# Substitutions in a minibinder for a Methanospirillum DUF4325 protein

The target was a DUF4325 domain-containing protein from Methanospirillum.

Target sequence: MNIKVITLTGEHCISVDDGQKIFDLVHPLLEKGEDVTLDFTDIHICASPFFNTAIGQLLRDIPIEQLQGHLKFVNLSPYGNQVAKKVISNAKEYYTNPNLQKAIDDTLLGIAESA

Starting minibinder: SMTAFERFKKILDNPNVSFTKEQVLKIAKEFLKELKKSDSEQAKADMPAIVRYTYKYLRFFPD

Predicted starting complex, target first:
């Protein structure tokens, strides 16, 4: 399936909420074993919070080998590709390292107590 | 008419600013500190929303 990202996000791929829109569409397709292409034509700005939510979150349920085989990005800027690769690497480490996962979760989910 | 959570998202979702992890945490903690002073039902709803948004924002942050 080919998804034109700008139709869901507008011209900026920066927010958690826009990342969630992409995740909600892509996750069930990949779970069924379908091929998904994300088309970033006309996207001007990319940032890690978008990729954390849209892509990094997929590694919770979908093995990286399945992602690499079925999920493709096209027309993504060199910077956007660099960010996406780093997010995927960090998400893989997060989901495969329980001590790291606990440390990150305890810190971030506990910020109201330290505020 | 914007909630505290909506204002928080508007600040973070600025296409002209790249925030560091430390800056995001500082902004989130400032919002949470102010919300703790309020007894309103909206403030009670906004606090966990800000926590969850910050979590999703930062948990795979490259640094």
């Amino acid at each position: 399936m080919n998804i034109k990202v700008i139709t869901l996000t507008g011209e900026h791929c920066i927010s958690v909420d826009d990342g969630q829109k992409i995740f909600d569409l892509v996750h069930p397709l990949l779970e069924k074993g379908e091929d998904v292409t994300l088309d970033f034509t006309d996207i001007h700005i990319c940032a890690s919070p978008f990729f954390n939510t849209a892509i990094g979150q997929l590694l919770r349920d979908i093995p990286i080998e399945q992602l690499q085989g079925h999920l493709k990005f096209v027309n993504l800027s060199p910077y956007g590709n660099q960010v996406a690769k780093k997010v995927i690497s960090n998400a893989k480490e997060y989901y495969t390292n329980p001590n790291l996962q606990k440390a990150i979760d305890d810190t971030l989910l506990g910020i109201a107590e330290s505020a | 008419s914007m909630t505290a959570f909506e204002r928080f998202k508007k600040i973070l979702d600025n296409p002209n600013v790249s925030f560091t992890k430390e800056q995001v945490l500082k902004i989130a903690k400032e919002f949470l500190k102010e919300l703790k002073k309020s007894d309103s039902e909206q403030a009670k709803a906004d606090m966990p929303a800000i926590v969850r948004y910050t979590y999703k924002y930062l948990r795979f942050f490259p640094d």

All structures and binding effects described here came from computation, not from experiment.

## D13F and Y57L

The paired D13F and Y57L substitutions seemed to hurt predicted binding badly. In the starting design, which served as the first template, Asp13 in helix 1 rested against the target's Ser15. The binder's Tyr57, in helix 3, lay against target residues Val16 and Pro49 and hydrogen-bonded to Asn52 through its backbone.

The candidate could not be placed reliably on the target. Leucine may have been a poor replacement for the broad tyrosine ring, but this pair alone could not show which substitution was responsible. Neither was kept.

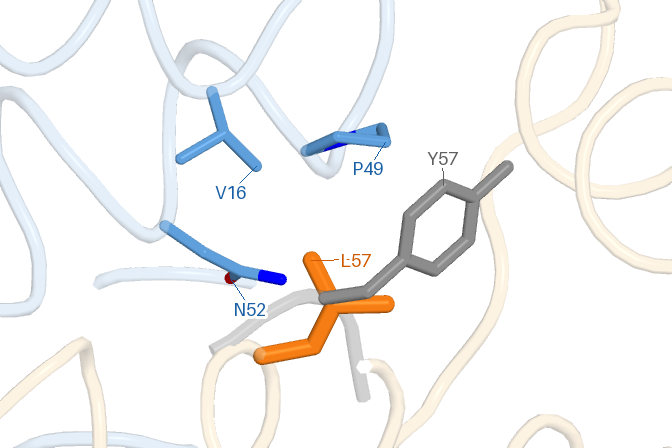
The Y57L site with target residues Val16, Pro49 and Asn52, showing the old side chain in gray, the new one in orange and the target's residues in blue. These views use one predicted model apiece and draw its polar contacts as dashes; the discussion ignores those that don't recur across predictions.

## S18K

The binder was next modified through S18K, and its predicted affinity rose. Ser18, in the loop after helix 1, had made no consistent contact with the target. The longer lysine just reached the target's Tyr79, and elsewhere the binder's Pro62 settled against target Val87. The extra reach may have let this loop join the edge of the interface. The candidate became the template.

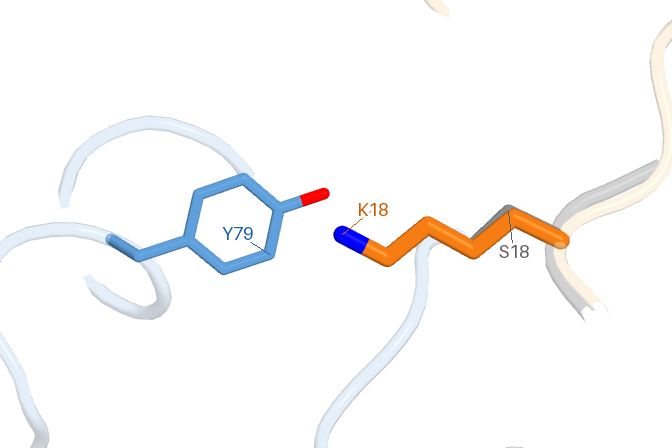
The S18K substitution beside the target's Tyr79.

## F61S

The F61S variant was predicted to bind more strongly. Phe61, in the binder's C-terminal loop, had held the target's Asn90 through a backbone hydrogen bond, which needed no aromatic ring. Serine kept that bond and added one to target Ser48. The backbone of the binder's Lys56 also gained a bond to target Asn52, although Pro62 left the target's Val87.

A small hydroxyl group plausibly suited this polar spot better than a large hydrophobic ring. F61S joined S18K in the template.

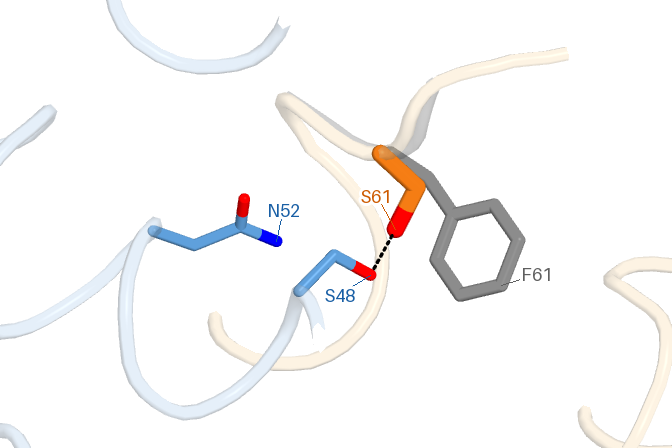
The F61S substitution with target residues Ser48 and Asn52.

## V51T and Y55R

When V51T and Y55R were introduced into the template, modelled binding was greatly weakened. Both sat in helix 3. Val51 had pressed against the target's Leu109, whereas the more polar threonine only grazed its Ala112. The binder's Tyr55 had hydrogen-bonded to target Tyr94 and Asp105 while lying across Asp105, Leu108 and Leu109. Arginine retained only the leucine contacts.

New contacts from binder Leu25 to target Ile111 and from binder Arg59 to target Tyr94 evidently did not compensate. The pair was dropped.

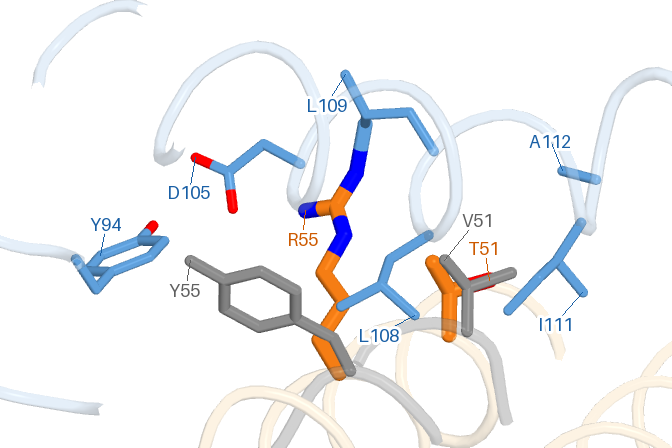
Y55R and V51T with target residues Tyr94, Asp105, Leu108, Leu109, Ile111 and Ala112.

## K18F and L58V

Compared with the template, the binder carrying K18F and L58V showed a large loss of predicted affinity. In the template, Lys18 by now formed a hydrogen bond to the target's Tyr79, and Leu58 in helix 3 leaned on target Leu108.

No dependable bound structure emerged for the candidate. A phenylalanine side chain cannot make lysine's hydrogen bond, and valine is shorter than leucine and less suited to a helix, so either substitution might have done the damage. Both were discarded.

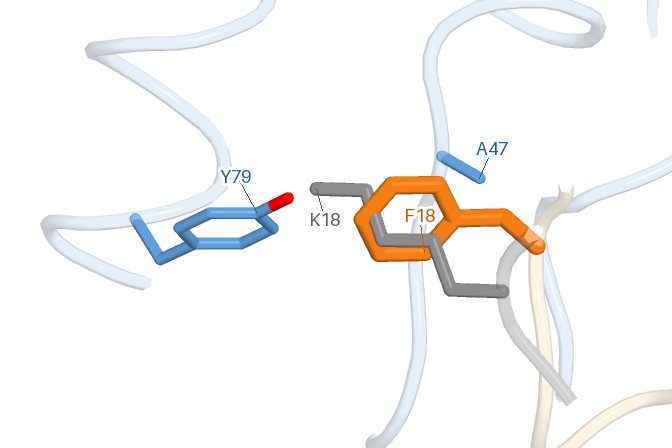
K18F laid onto the earlier design's pose, with target residues Ala47 and Tyr79.

## K29R and K33E

As a result of K29R and K33E, the binder gained predicted affinity. Both positions lay in helix 2, facing the target's C-terminal end. Lys29 had contacted target Ile111 and Ala115, and arginine kept only Ala115. At binder position 33, lysine had merely brushed that alanine, while glutamate sat against it.

These small shifts did not clearly explain the gain. One possibility was that glutamate eased charge repulsion along the lysine-rich helix. Both substitutions entered the template, alongside S18K and F61S.

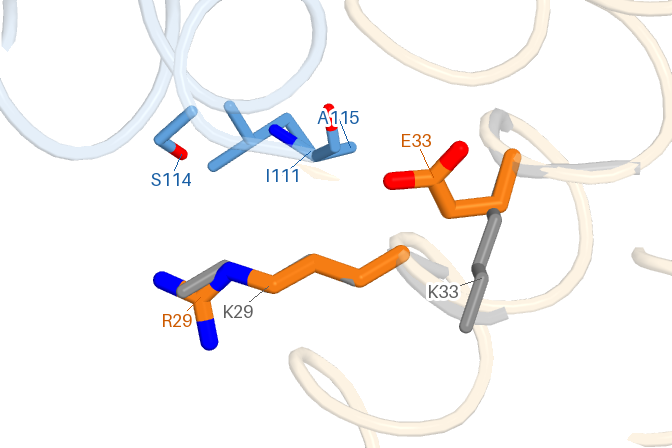
K29R and K33E with target residues Ile111, Ser114 and Ala115.

## M47Y and R59Y

The M47Y and R59Y substitutions, both in helix 3, appeared to do heavy damage to computed binding. Met47 had only skimmed the target's Ala112, while tyrosine bonded to that residue's backbone and met Ala115. The binder's Arg59 had lightly touched target Asn52, Gln57, Tyr94, Tyr95, Ile104 and Leu108, while its replacement settled on Ile104.

Meanwhile, binder Arg29 lost target Ala115, and binder Leu32 and Lys36 lost target Ala112. The added rings may have made their contacts at the expense of helix 2. The template stayed as it was.

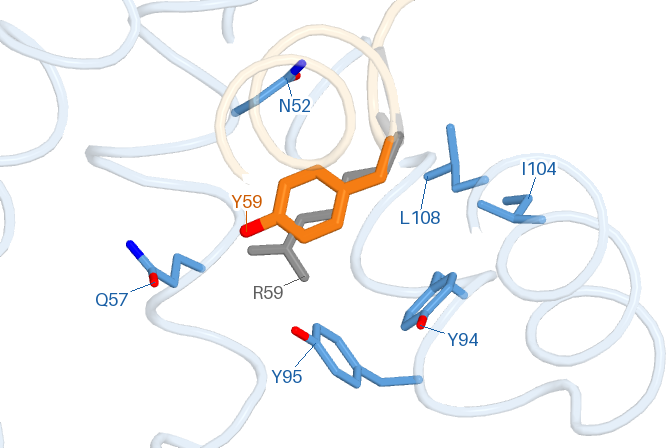
The R59Y site with target residues Asn52, Gln57, Tyr94, Tyr95, Ile104 and Leu108.

## F60R

With F60R as the modification, the binder's predicted affinity fell sharply. Phe60, just past helix 3, had nestled among the target's Asn52, Gly56, Asn90, Ala91, Tyr94 and Tyr95, with its backbone hydrogen-bonded to Asn90.

The arginine candidate had no convincing position on the target and was set aside. A pocket lined partly by small residues and aromatic rings probably suited a flat, neutral ring much better than a flexible, charged chain.

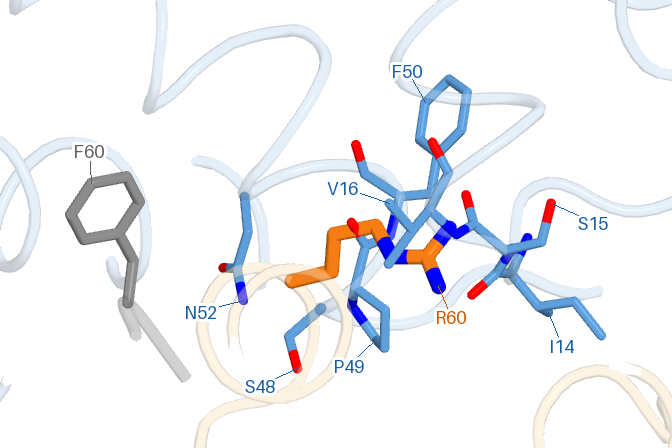
F60R overlaid on the earlier design's pose, with target residues including Val16, Ser48, Pro49, Phe50 and Asn52.

## L25I

The L25I variant was expected to bind about as strongly as the template. Leucine and isoleucine at this helix 2 position both made only glancing contact with the target's Leu108 and Ile111. The binder's Arg29 slipped off target Ala115 at no evident cost. Exchanging hydrophobic side chains of equal size apparently mattered little at this margin, and Leu25 was retained.

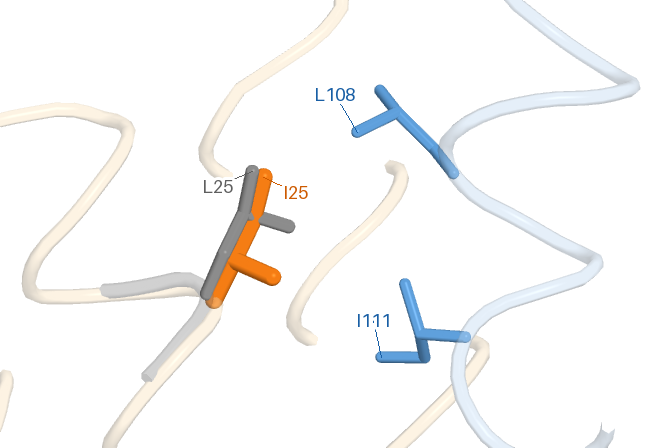
The L25I substitution with target residues Leu108 and Ile111.

## N14I

When N14I was placed in the template, predicted binding became much weaker. The binder's Asn14, in the loop after helix 1, had scarcely reached the target's Ile14, and the same was true of the new isoleucine. Next door, however, binder Pro15 lost its packing against that target residue.

The contacts at the substituted position did not explain so large an effect. Asparagine often supports turns that a branched isoleucine accommodates poorly, so the loop's shape may have suffered. Asn14 stayed.

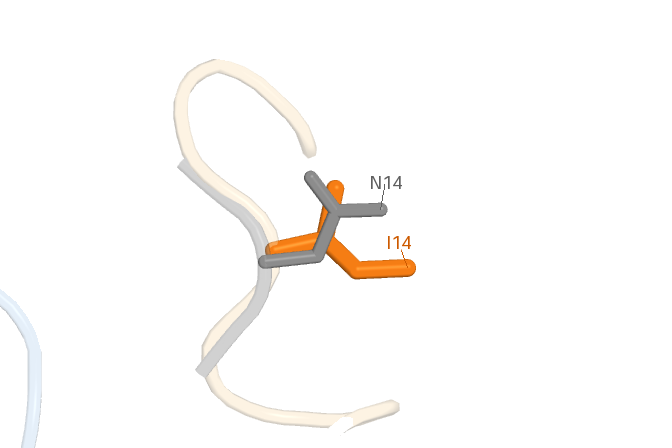
The N14I substitution, with no target residue near enough to be drawn.

## E33Y and L58Q

Relative to the template, the candidate with E33Y and L58Q showed a steep loss of computed affinity. The binder's Glu33 had rested on target Ala115, and its Leu58 on target Leu108. The candidate yielded no trustworthy complex and was not kept.

Glutamine would have put a polar amide against a hydrophobic partner, and tyrosine might have crowded the target's end. As with L58V, the accompanying substitution prevented assigning the loss to position 58.

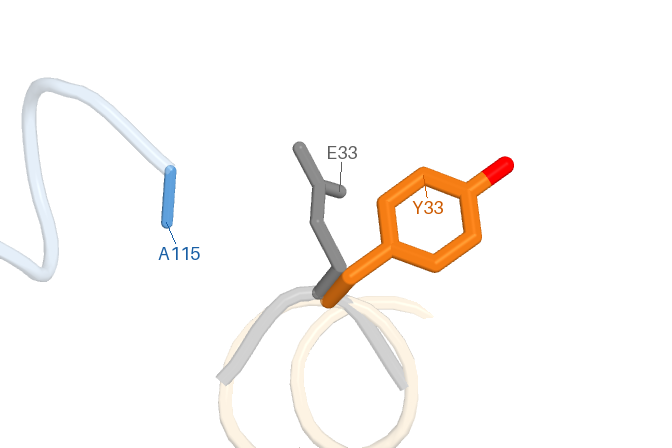
E33Y superimposed on the earlier design's pose, beside the target's Ala115.

## R59E

R59E cost the binder a great deal of predicted affinity. Of the target residues that Arg59 had loosely touched, glutamate still grazed Asn52, Tyr95 and Ile104. Some contacts appeared elsewhere, including binder Lys56 with target Thr53, but helix 2 gave up packing against the target's Ala112 and Ala115.

Helix 2 had also lost contacts in the candidate containing R59Y. Arginine's length or positive charge may have helped seat the binder, despite its faint direct contacts. The template kept Arg59.

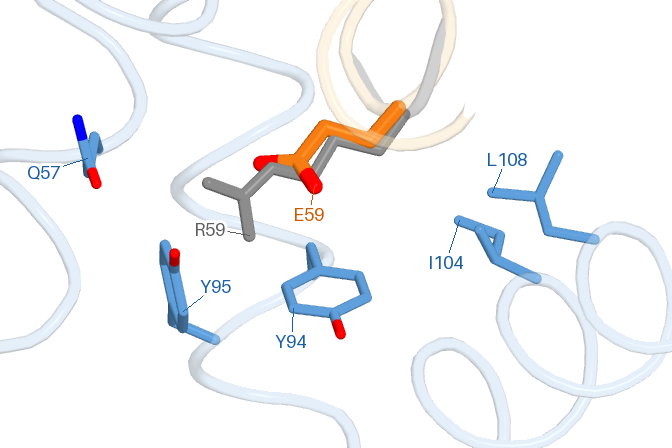
The R59E substitution with target residues Gln57, Tyr94, Tyr95, Ile104 and Leu108.

## D13F

On its own, the D13F substitution seemed to hurt modelled binding. Where Asp13 had touched only the target's Ser15, phenylalanine spread across His12, Ile14 and Ser15. The binder's Lys56, however, lost its backbone bond to target Asn52, so the ring may have nudged the binder out of a better fit. It was not adopted.

The loss was milder than with D13F and Y57L together. That hinted that removing Tyr57 had added to the earlier damage, although the templates differed.

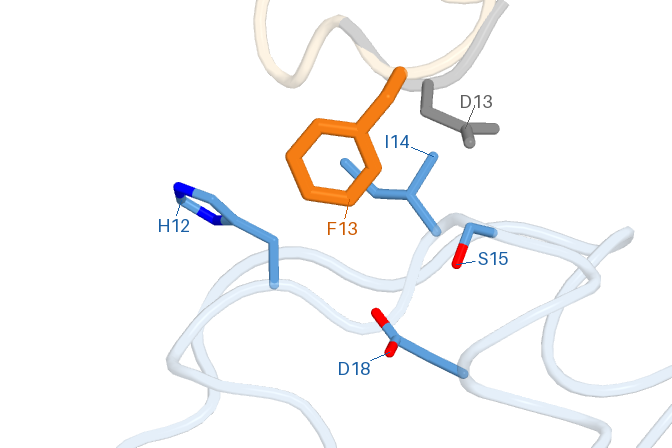
The D13F substitution with target residues His12, Ile14, Ser15 and Asp18.

## F60I

The binder was altered through F60I, and its computed affinity dropped steeply. No reliable bound arrangement was found, so the substitution was rejected. Unlike arginine, isoleucine preserved the hydrophobic character of Phe60. Its poor result suggested that the pocket between the target's Gly56, Ala91, Tyr94 and Tyr95 also called for the ring's size and flat shape.

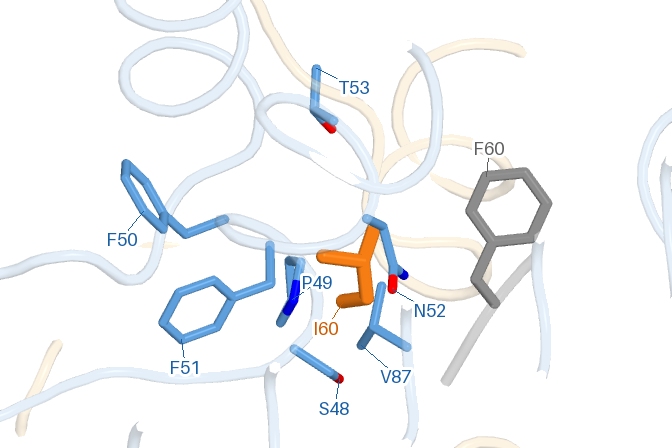
F60I laid onto the earlier design's pose, with target residues including Pro49, Phe50, Phe51, Asn52 and Val87.

## L32H

The L32H variant was predicted to bind less strongly. Leu32 in helix 2 had fitted against the target's Ile111 and Ala112, and histidine kept only Ala112. Nearby, binder Arg29 and Glu33 came away from target Ala115, and binder Lys36 lost its hydrogen bond to the backbone of target Ala112.

A polar ring probably matched this hydrophobic patch less well than leucine, loosening its neighbours too. Leu32 remained in the template.

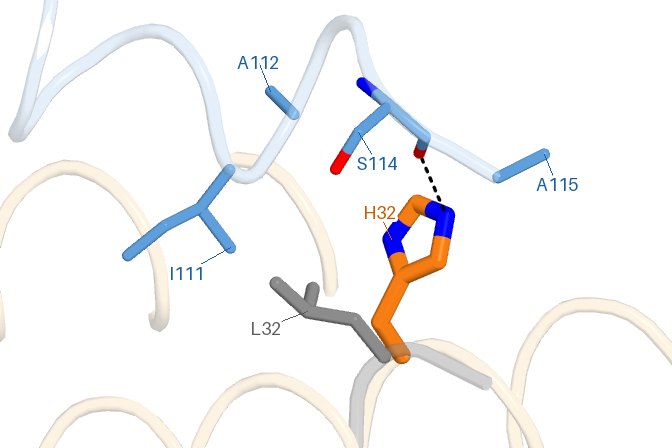
The L32H substitution with target residues Ile111, Ala112, Ser114 and Ala115.

## Y55R

When Y55R alone was introduced, predicted binding was weakened. Arginine lost the tyrosine's hydrogen bonds to target Tyr94 and Asp105 and stayed in contact only with Leu108. Despite its charge, it formed no salt bridge with Asp105. The binder's Val51 and Thr54 also parted from target Leu109 and Ile111, respectively.

Tyrosine likely suited this mixed surface by offering both a ring and a hydroxyl, and it was retained. The larger loss with V51T included suggested an added cost from threonine, though on a different template.

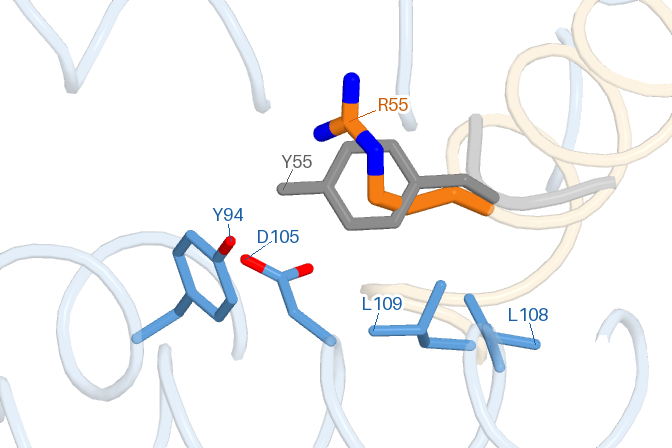
The Y55R substitution with target residues Tyr94, Asp105, Leu108 and Leu109.

## Y53T

Against the template, the binder carrying Y53T showed a large loss of expected affinity. Tyr53 in helix 3 had lain against the target's Val16 and hydrogen-bonded to its backbone. The candidate could not be positioned with confidence and was dropped. Threonine also carries a hydroxyl, but it was probably too short to span the same gap or replace the ring's packing.

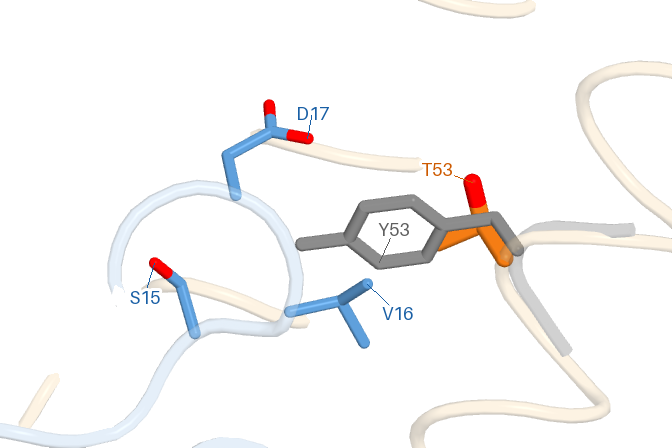
Y53T overlaid on the earlier design's pose, with target residues Ser15, Val16 and Asp17.

## F60V

As a result of F60V, much of the predicted affinity was lost, and again no credible complex emerged. Valine presumably could not fill the space that Phe60 had occupied between the target's helices, from Asn52 and Gly56 across to Tyr94 and Tyr95. Arginine, isoleucine and valine all lacked an aromatic ring, which offered the simplest reading of their shared result. Phe60 stayed.

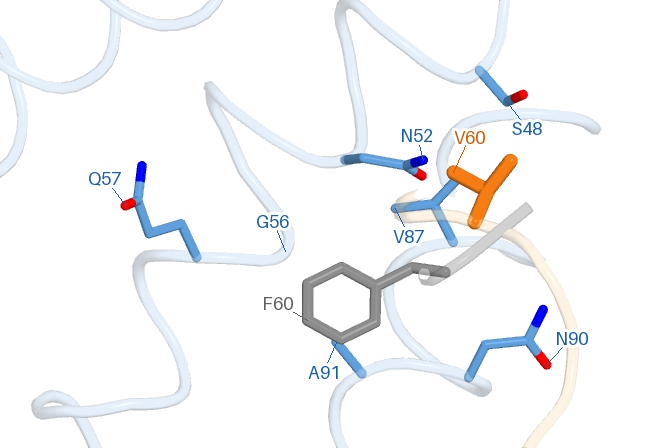
F60V superimposed on the earlier design's pose, with target residues including Asn52, Gly56, Val87, Asn90 and Ala91.

## R29K

The R29K reversion seemed to do essentially nothing to predicted binding. Lysine regained contact with the target's Ile111 and kept Ala115, while the binder's Glu33 moved off that alanine.

Because this candidate still carried K33E, the earlier gain from the pair probably came mainly from glutamate, and apparently did not depend on its packing against target Ala115. The template kept Arg29.

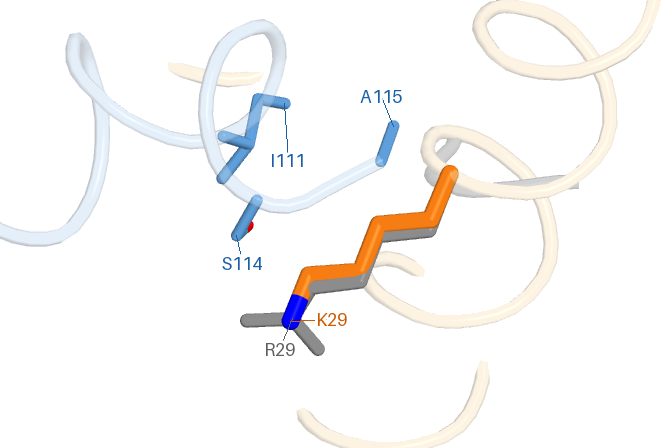
The R29K substitution with target residues Ile111, Ser114 and Ala115.

## The design with S18K, K29R, K33E and F61S

The best design overall carried S18K, K29R, K33E and F61S. It was predicted to bind far better than the starting minibinder, with a confidently modelled interface.

Final sequence: SMTAFERFKKILDNPNVKFTKEQVLKIAREFLEELKKSDSEQAKADMPAIVRYTYKYLRFSPD

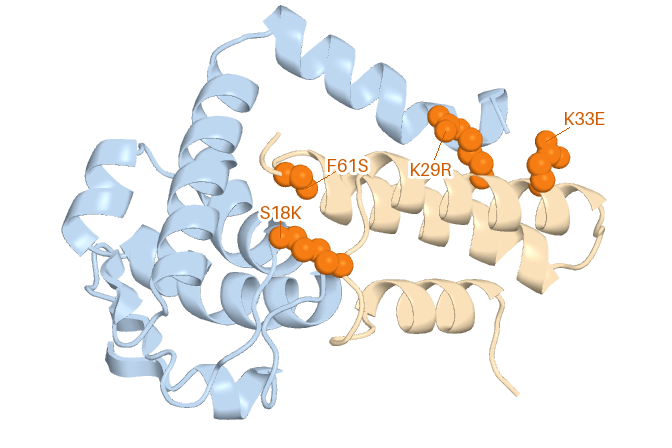
The whole final complex, with the target in pale blue, the binder in pale orange and the side chains that differ from the start as orange spheres.

## What the predictions favored

The predictions favored an interface built on aromatic residues in and just after the binder's helix 3. Phe60 filled the pocket beside target Ala91, Tyr94 and Tyr95. The binder's Tyr53 and Tyr55 combined packing with hydrogen bonds, the former at target Val16 and the latter around target Asp105. Hydrophobic side chains suited the target's Leu108 to Ala112 stretch, most clearly at binder Leu32. The binder's Val51, Tyr57 and Leu58 also looked worth keeping, though they were only changed in pairs.

At the binder's edges, the predictions preferred polar residues: a lysine at 18 that could reach target Tyr79, a glutamate at 33 and a small serine at 61, although that serine's bond to target Ser48 did not persist in the final model. Binder position 29 accepted lysine or arginine, and position 25 leucine or isoleucine.

The changes to avoid in the binder were removing the central aromatic rings, putting a polar ring at 32, adding a bulky one at 13, and assuming that Asn14 and Arg59 were free to vary because they touched the target so lightly.